# Mutations in an antibody Fv against a Bacillus DUF2642 protein

The antibody covers a loop and the adjoining strands of its target, a DUF2642 domain-containing protein from Bacillus.

Target: MSNEQVNLFSIIDAYVYQSFSSIIGEMVVVQTTQGSLRGVLKTVMPDHLVVEISNRPFYIRTTEVVWVSPE

Starting design: VH: QVQLQESGPGLVKPSETLSLTCSISGVSIRGYLLSWIRQSPGKGLEWIGYILGSGRTKYNPSLKSRLTISVDTSKNQFSLKITSVTAADTAVYYCASDSVFDDDYGNYWGQGTPVTVSS VL: EIVLTQSPATLSVSPGGRASLSCRASQSVEDFLSWYQQKPGQAPRLVIYGASKRATDISPRFSGSRSGTDFNLTISRMQSGDFAVYFCQQTFQNPETFGQGTKLEIK

Here is the predicted structure of the unmutated complex.
């Protein structure tokens, strides 16, 4: 991966990180490329989200996230 | 009201397949994480695995090679199969459900069904 | 595999008294720790989830807490229905695991 590709990826991930941080702790719907999930948004990192579903952590790569909506 | 009920043979011969079904009433299983747990005097409570309504599974690594958990949403049921059973598989088997899409965390268990592996 | 070590194995408490049950995880499970009550001949019943959250219809006499990998279940003003075996469970990591249980008995 070239330095330009790495930098672009980091900028996009940082925007996702910043946008979602304000809704940590809320019940959300996460639309992924493989389907939707519903749970409490526990952690937002540049490269993944952690959603608590049924008292269990689910790790979702940000590259697989289409949108997140608080309920 | 959510109710779970295990069903299946209480006696299974060594080397054969243990097969149990859990029927759920009161709700659709689509919104739940669905588990099998067993309990024996020697090992206490042991998590077997779970299945989501979508069909995605997680299995205890100690049983994974012999284990199948499946869901039939049209019958509102999920099932457990353990192949090549031995006396170590003798236990009370419980099915359980945990809500996936509920604002209140709901956790529900069946009454348990004893299974004995014996000649 | 995460081992949950419960202590004591047996705890004797007078009615009206206070019980404190311990569960120690061999590594971090964050807050993904639950407590179950089991009476003879019955399935386990969820009491606490998320380390400290009471399950539906559970009396406020039950409380859970976490300090690092050490978890406690406290039952105040013990009633006859509280004497049972209590198990902790971690749901943080595959395989999910249970503690060996603490028997809470009348003294």
């Amino acid at each position: 991966m070239s330095n330009e590709q790495v930098n672009l990826f980091s900028i996009i991930d940082a925007y996702v990180y910043q946008s979602f941080s304000s809704i940590i702790g809320e019940m959300v719907v996460v639309q992924t490329t493989q389907g939707s999930l519903r749970g409490v948004l526990k952690t937002v990192m540049p490269d993944h989200l952690v959603v608590e579903i049924s008292n269990r952590p689910f790790y979702i790569r940000t590259t697989e996230v289409v949108w997140v909506s608080p309920e | 009201q959510v109710q779970l009920q295990e069903s299946g043979p209480g006696l299974v011969k060594p080397s054969e397949t243990l097969s149990l079904t859990c029927s759920i009433s009161g709700v659709s299983i689509r919104g739940y994480l669905l588990s099998w747990i067993r309990q024996s005097p020697g090992k206490g409570l042991e998590w077997i695995g779970y299945i989501l309504g979508s069909g995605r599974t997680k299995y205890n690594p100690s049983l994974k090679s012999r284990l199948t958990i499946s869901v039939d949403t049209s019958k509102n049921q999920f099932s457990l199969k353990i192949t090549s059973v031995t006396a170590a598989d003798t236990a009370v088997y419980y099915c359980a459900s945990d809500s996936v899409f509920d604002d209140d965390y709901g956790n529900y268990w069946g009454q348990g069904t004893p299974v004995t592996v014996s000649s | 595999e995460i081992v949950l070590t419960q202590s004591p194995a047996t705890l004797s408490v007078s009615p009206g008294g206070r019980a404190s049950l311990s569960c120690r995880a061999s590594q971090s499970v964050e807050d993904f720790l639950s407590w179950y009550q089991q009476k003879p001949g019955q399935a386990p019943r969820l009491v606490i989830y998320g380390a400290s959250k009471r399950a539906t219809d559970i009396s406020p006499r039950f409380s859970g807490s976490r300090s690092g990998t050490d978890f406690n279940l406290t039952i105040s003003r013990m009633q006859s229905g509280d004497f049972a075996v209590y198990f902790c469970q971690q749901t943080f990591q595959n395989p999910e695991t249970f503690g060996q249980g603490t028997k809470l008995e009348i003294k």

All structures and effects of mutation are computed, not measured. Numbering is sequential along each chain. Antibody residues are marked heavy or light; all others are the target's.

(1) The first mutant has glycine in place of heavy Ser99, whose backbone hydrogen-bonds to Ser54, and tyrosine in place of light Phe32, which lies against Glu52, Asn55, Arg56 and Pro57. The predicted consequence for complex formation is a gain, and both mutations are kept. The glycine only grazes Ser54, while the tyrosine retains the ring's contacts and adds a hydrogen bond to Glu52, a plausible contributor.

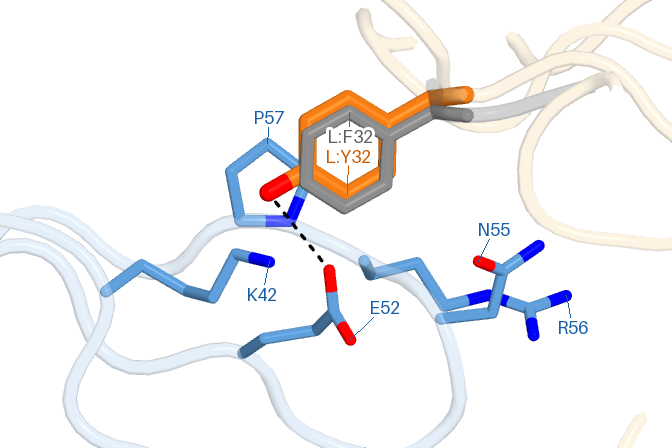
Tyrosine (orange) in place of light Phe32 (gray), with target Glu52, Asn55, Arg56 and Pro57 (blue). Throughout, dashed lines are the polar contacts of just the one model drawn; the description keeps to bonds found in a majority of the models.

(2) Serine, methionine and leucine stand in place of heavy Leu33, Tyr50 and Val100, and glycine in place of light Tyr32. The originals respectively contact Ser54 and Arg56, meet Phe58, graze Met27 and bond to Glu52. Relative to the running best, predicted affinity is greatly lowered. No reliable pose emerges, though glycine presumably sacrifices the ring's broad packing.

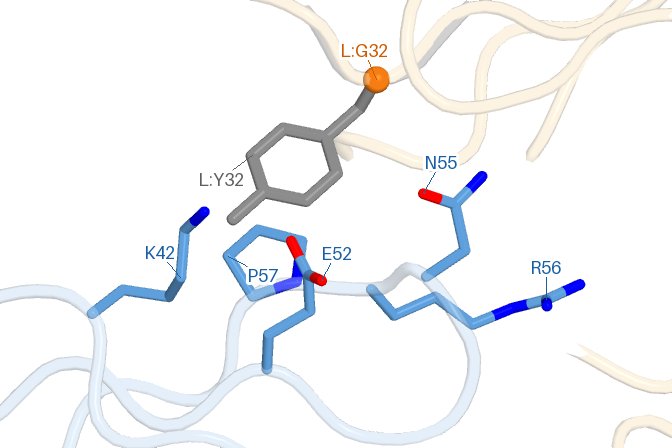
Glycine in place of light Tyr32, overlaid on the earlier pose, with Glu52 and Pro57.

(3) Tyrosine in place of heavy Leu33, which touches Ser54 and Arg56, accompanies glycine in place of light Tyr32, the partner of Glu52. The pair is predicted to be strongly detrimental to binding. The pose is again uncertain, and the shared glycine is a suspect.

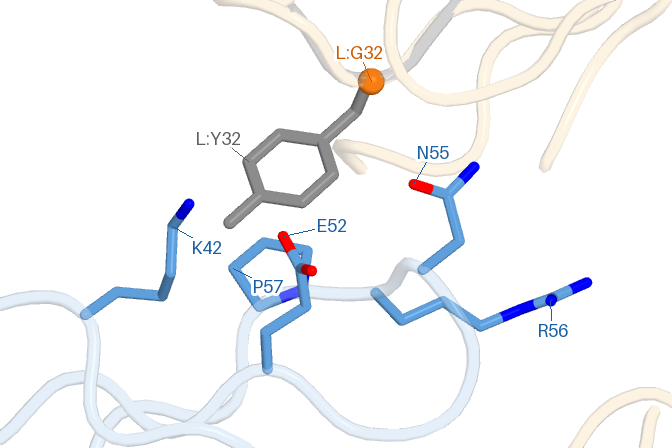
Glycine in place of light Tyr32, overlaid on the earlier pose, with Asn55 and Arg56.

(4) Phenylalanine and alanine stand in place of heavy Tyr50 and Gly99, beside Phe58 and Ser54 respectively, and lysine and glutamine in place of light Tyr32 and Tyr49, both against Asn55. The computed result is a loss in binding. Lysine forms a salt bridge with Glu52 but gives up Arg56 and Pro57, and heavy Tyr105 loses its loop contacts. The charge pair may not repay the lost packing.

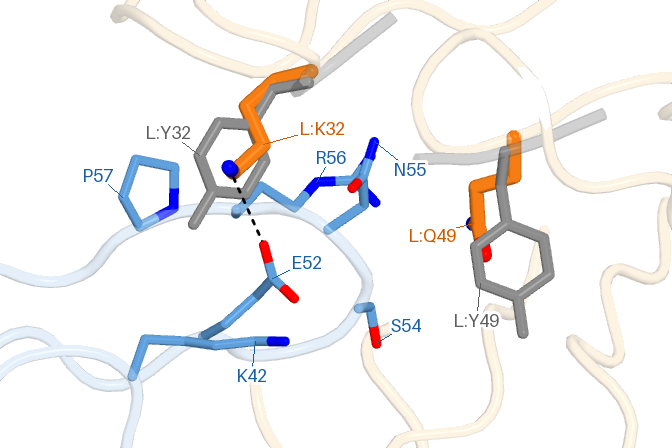
Lysine and glutamine in place of light Tyr32 and Tyr49, with Glu52 and Asn55.

(5) Consider tryptophans in place of heavy Ser35 and Tyr50, leucine in place of heavy Gly99, and glutamine in place of light Thr91. The originals respectively graze Arg56, contact Phe58, graze Ser54 and bond to the Asn55 backbone. Predicted affinity falls steeply. The antibody docks differently, with heavy Trp50 on Pro57, suggesting that the original fit cannot hold the added bulk.

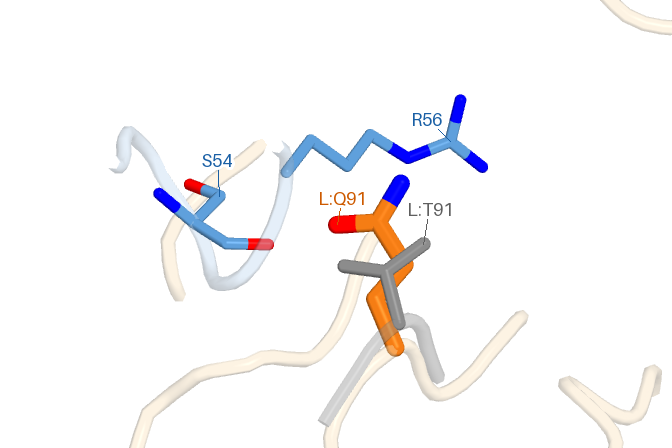
Glutamine in place of light Thr91, the old binder overlaid on the new pose, with Ser54 and Arg56.

(6) Arginine in place of heavy Tyr105, which covers Ser54 and Asn55, joins asparagine, threonine and tyrosine in place of light Tyr32, Gly50 and Phe92, neighbors of Glu52, Asn55 and Pro57 respectively. The set is expected to harm binding severely. No dependable pose shows why, although two rings that cover the loop are gone.

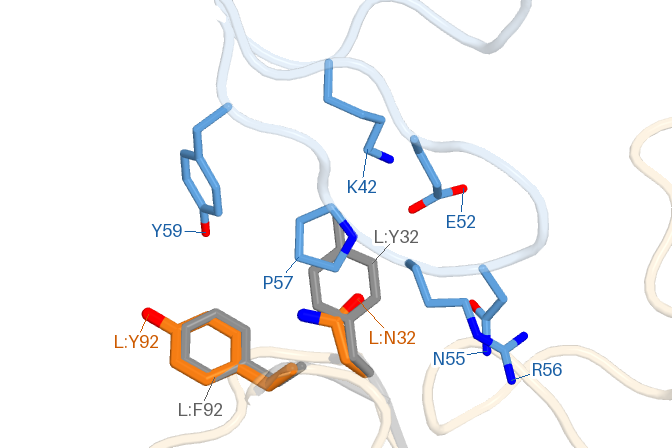
Asparagine and tyrosine in place of light Tyr32 and Phe92, overlaid on the earlier pose, with Glu52, Pro57 and Tyr59.

(7) Asparagine and leucine stand in place of heavy Leu52 (on Phe58) and heavy Tyr105 (on Ser54 and Asn55), with asparagine and tyrosine in place of light Tyr32 and Gly50, both beside Asn55. The modelled consequence for complex formation is a large loss. The structure is too uncertain to assign a cause.

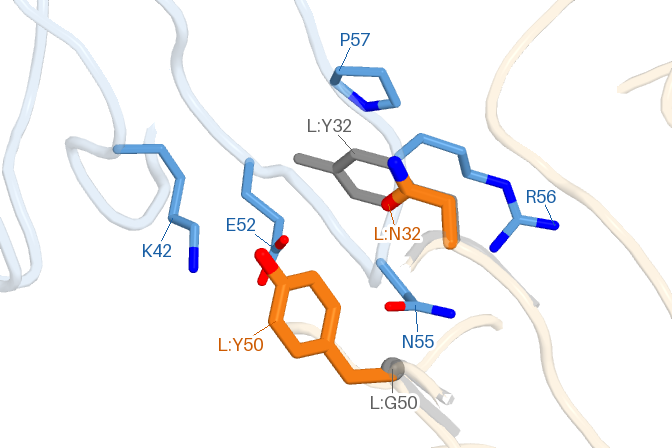
Asparagine and tyrosine in place of light Tyr32 and Gly50, overlaid on the earlier pose, with Glu52 and Asn55.

(8) Consider aspartate in place of heavy Val100, which brushes Met27, and histidine in place of heavy Gly106, which has no stable contact. Predicted affinity is raised, and this mutant becomes the running best. The aspartate hydrogen-bonds to Ser54, including its backbone, and through its own backbone to Arg38. These polar bonds probably help, although the histidine, still without stable contact, could act indirectly.

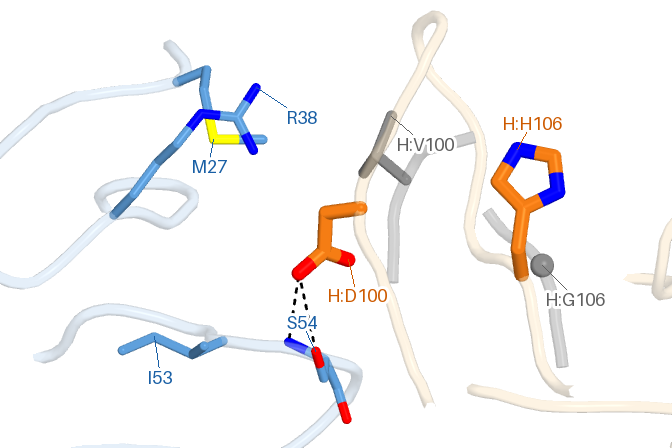
Aspartate and histidine in place of heavy Val100 and Gly106, with Met27, Arg38 and Ser54.

(9) Glutamate and glycine stand in place of heavy Tyr50 (on Arg56 and Phe58) and heavy Tyr105 (on Ser54 and Asn55). Aspartate replaces light Glu30, which lacks stable contact, and serine replaces light Gly50, which grazes Asn55. Together they are predicted to be highly detrimental to binding. The pose is unresolved; lost aromatic packing is one possible cause.

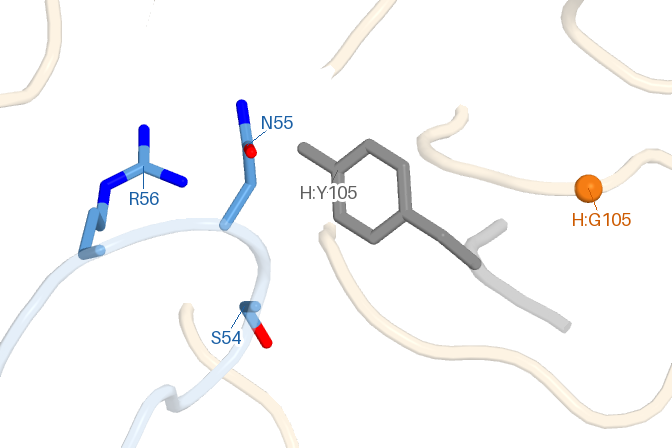
Glycine in place of heavy Tyr105, overlaid on the earlier pose, with Ser54 and Asn55.

(10) The heavy chain takes arginine, isoleucine, glycine and leucine in place of its own Ser54, Arg56, Lys58 and Tyr105. Of these, heavy Arg56 grazes Leu37, heavy Tyr105 covers target Ser54 and Asn55, and the others lack stable contact. The computed effect on binding is a gain, and all four are carried forward. Leucine preserves the loop packing, isoleucine rests on Leu37, and heavy Leu52 now reaches Leu37 and Ile53. This broader hydrophobic patch may explain the gain.

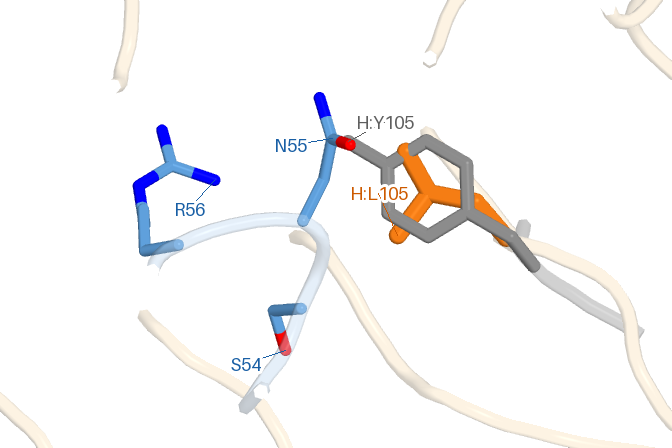
Leucine in place of heavy Tyr105, with target Ser54, Asn55 and Arg56.

(11) Consider aspartate in place of heavy Leu105, which lies on Ser54 and Asn55, and threonine in place of light Gly50, which skims Asn55. Expected affinity is greatly lowered. Threonine bonds to Asn55, but the new aspartate makes no stable contact, and heavy Asp100 loses its bonds to Arg38 and Ser54. A short acid seems a poor substitute for nonpolar packing here.

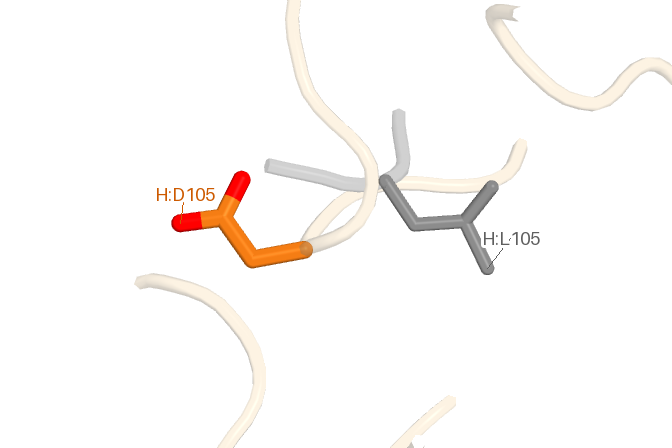
Aspartate in place of heavy Leu105, the old binder overlaid on the new pose.

(12) Asparagine in place of heavy Leu52, which touches Leu37, Ile53 and Phe58, accompanies tryptophan in place of light Glu96, salt-bridged to Arg56. The pair is predicted to impair binding severely. Asparagine trades the hydrophobic contacts for a bond to the Ser36 backbone, and tryptophan lies against Arg56 and Phe58 without pairing the charge. Either exchange could be costly.

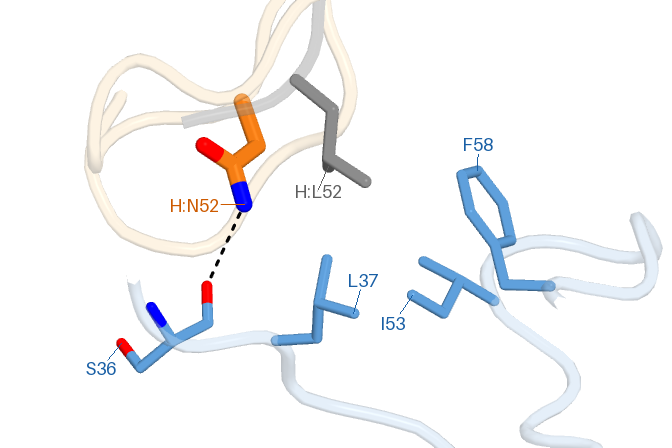
Asparagine in place of heavy Leu52, with Ser36, Leu37, Ile53 and Phe58.

(13) Glutamate stands in place of heavy Leu105 (on Ser54 and Asn55), and proline in place of light Phe92 (on Pro57). The predicted consequence for complex formation is a large loss. Proline still meets Pro57, but glutamate holds no stable contact and heavy Asp100 releases Arg38. This again suggests that heavy position 105 disfavors acids.

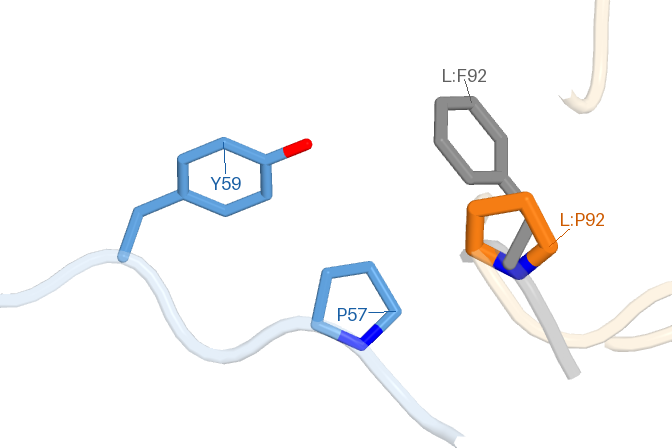
Proline in place of light Phe92, with Pro57 and Tyr59.

(14) Consider isoleucines in place of heavy Leu33 and Leu105, both touching Ser54, with leucine in place of light Phe92 (on Pro57) and phenylalanine in place of light Glu96 (paired with Arg56). Modelled affinity falls far below that of the running best. Both isoleucines stay packed, but light Leu92 only brushes Pro57 and Tyr59, and light Phe96 meets Arg56 without a salt bridge. The light-chain mutations seem the likelier cause.

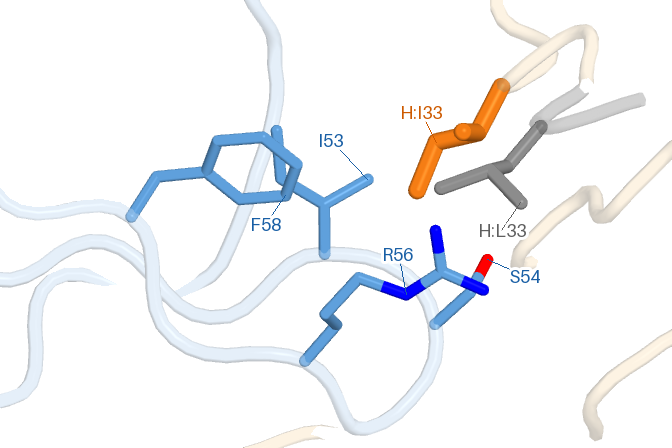
Isoleucine in place of heavy Leu33, with Ile53, Ser54, Arg56 and Phe58.

(15) Tyrosine and histidine stand in place of heavy Leu33 and Tyr50, both on Phe58, threonine in place of heavy Asp98, salt-bridged to Arg56, and asparagine in place of light Tyr32, which spans the loop. The set is predicted to be strongly detrimental to binding. Heavy Tyr33 bonds to Arg56, and light Asn32 to Glu52 and Asn55. These hydrogen bonds apparently cannot offset the lost salt bridge and ring packing.

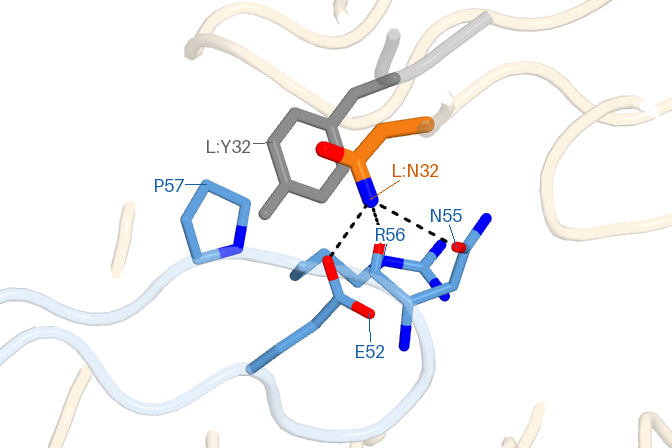
Asparagine in place of light Tyr32, with Glu52, Asn55, Arg56 and Pro57.

Mutant 10 is the best design overall, with a confidently modelled interface and far better predicted binding than the start.

Final design: VH: QVQLQESGPGLVKPSETLSLTCSISGVSIRGYLLSWIRQSPGKGLEWIGYILGRGITGYNPSLKSRLTISVDTSKNQFSLKITSVTAADTAVYYCASDGDFDDDLHNYWGQGTPVTVSS VL: EIVLTQSPATLSVSPGGRASLSCRASQSVEDYLSWYQQKPGQAPRLVIYGASKRATDISPRFSGSRSGTDFNLTISRMQSGDFAVYFCQQTFQNPETFGQGTKLEIK

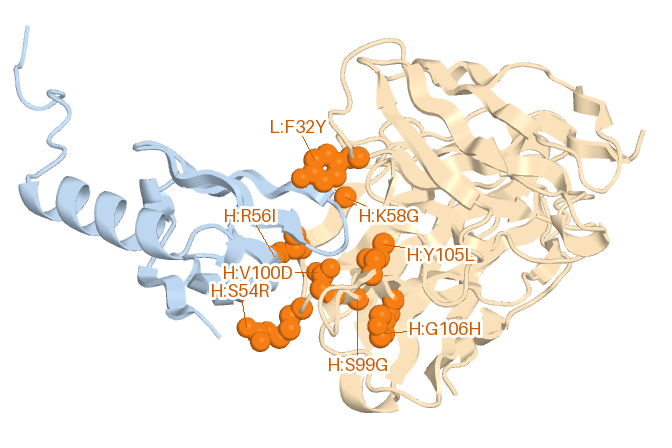
The final complex, with the target pale blue, the antibody pale orange and the mutated side chains as orange spheres.

The predictions favor a binder that encloses the target segment from Glu52 to Phe58. Acids at heavy 98 and light 96 pair with Arg56, small hydroxyl side chains at light 34 and 91 bond to Asn55, and heavy Asp100 links Arg38 and Ser54. Light Tyr32 both covers the loop and bonds to Glu52, while rings at light 49 and 92 meet Asn55 and Pro57. Leucine or tyrosine at heavy 105 covers Ser54 and Asn55, and hydrophobic side chains at heavy 33, 50, 52 and 56 suit the patch of Leu37, Ile53 and Phe58.

The predictions disfavor removing the ring at light 32, giving up either salt bridge, placing an acid at heavy 105, or crowding the loop with several larger residues. Because every mutant combines mutations, each single-position preference remains an inference.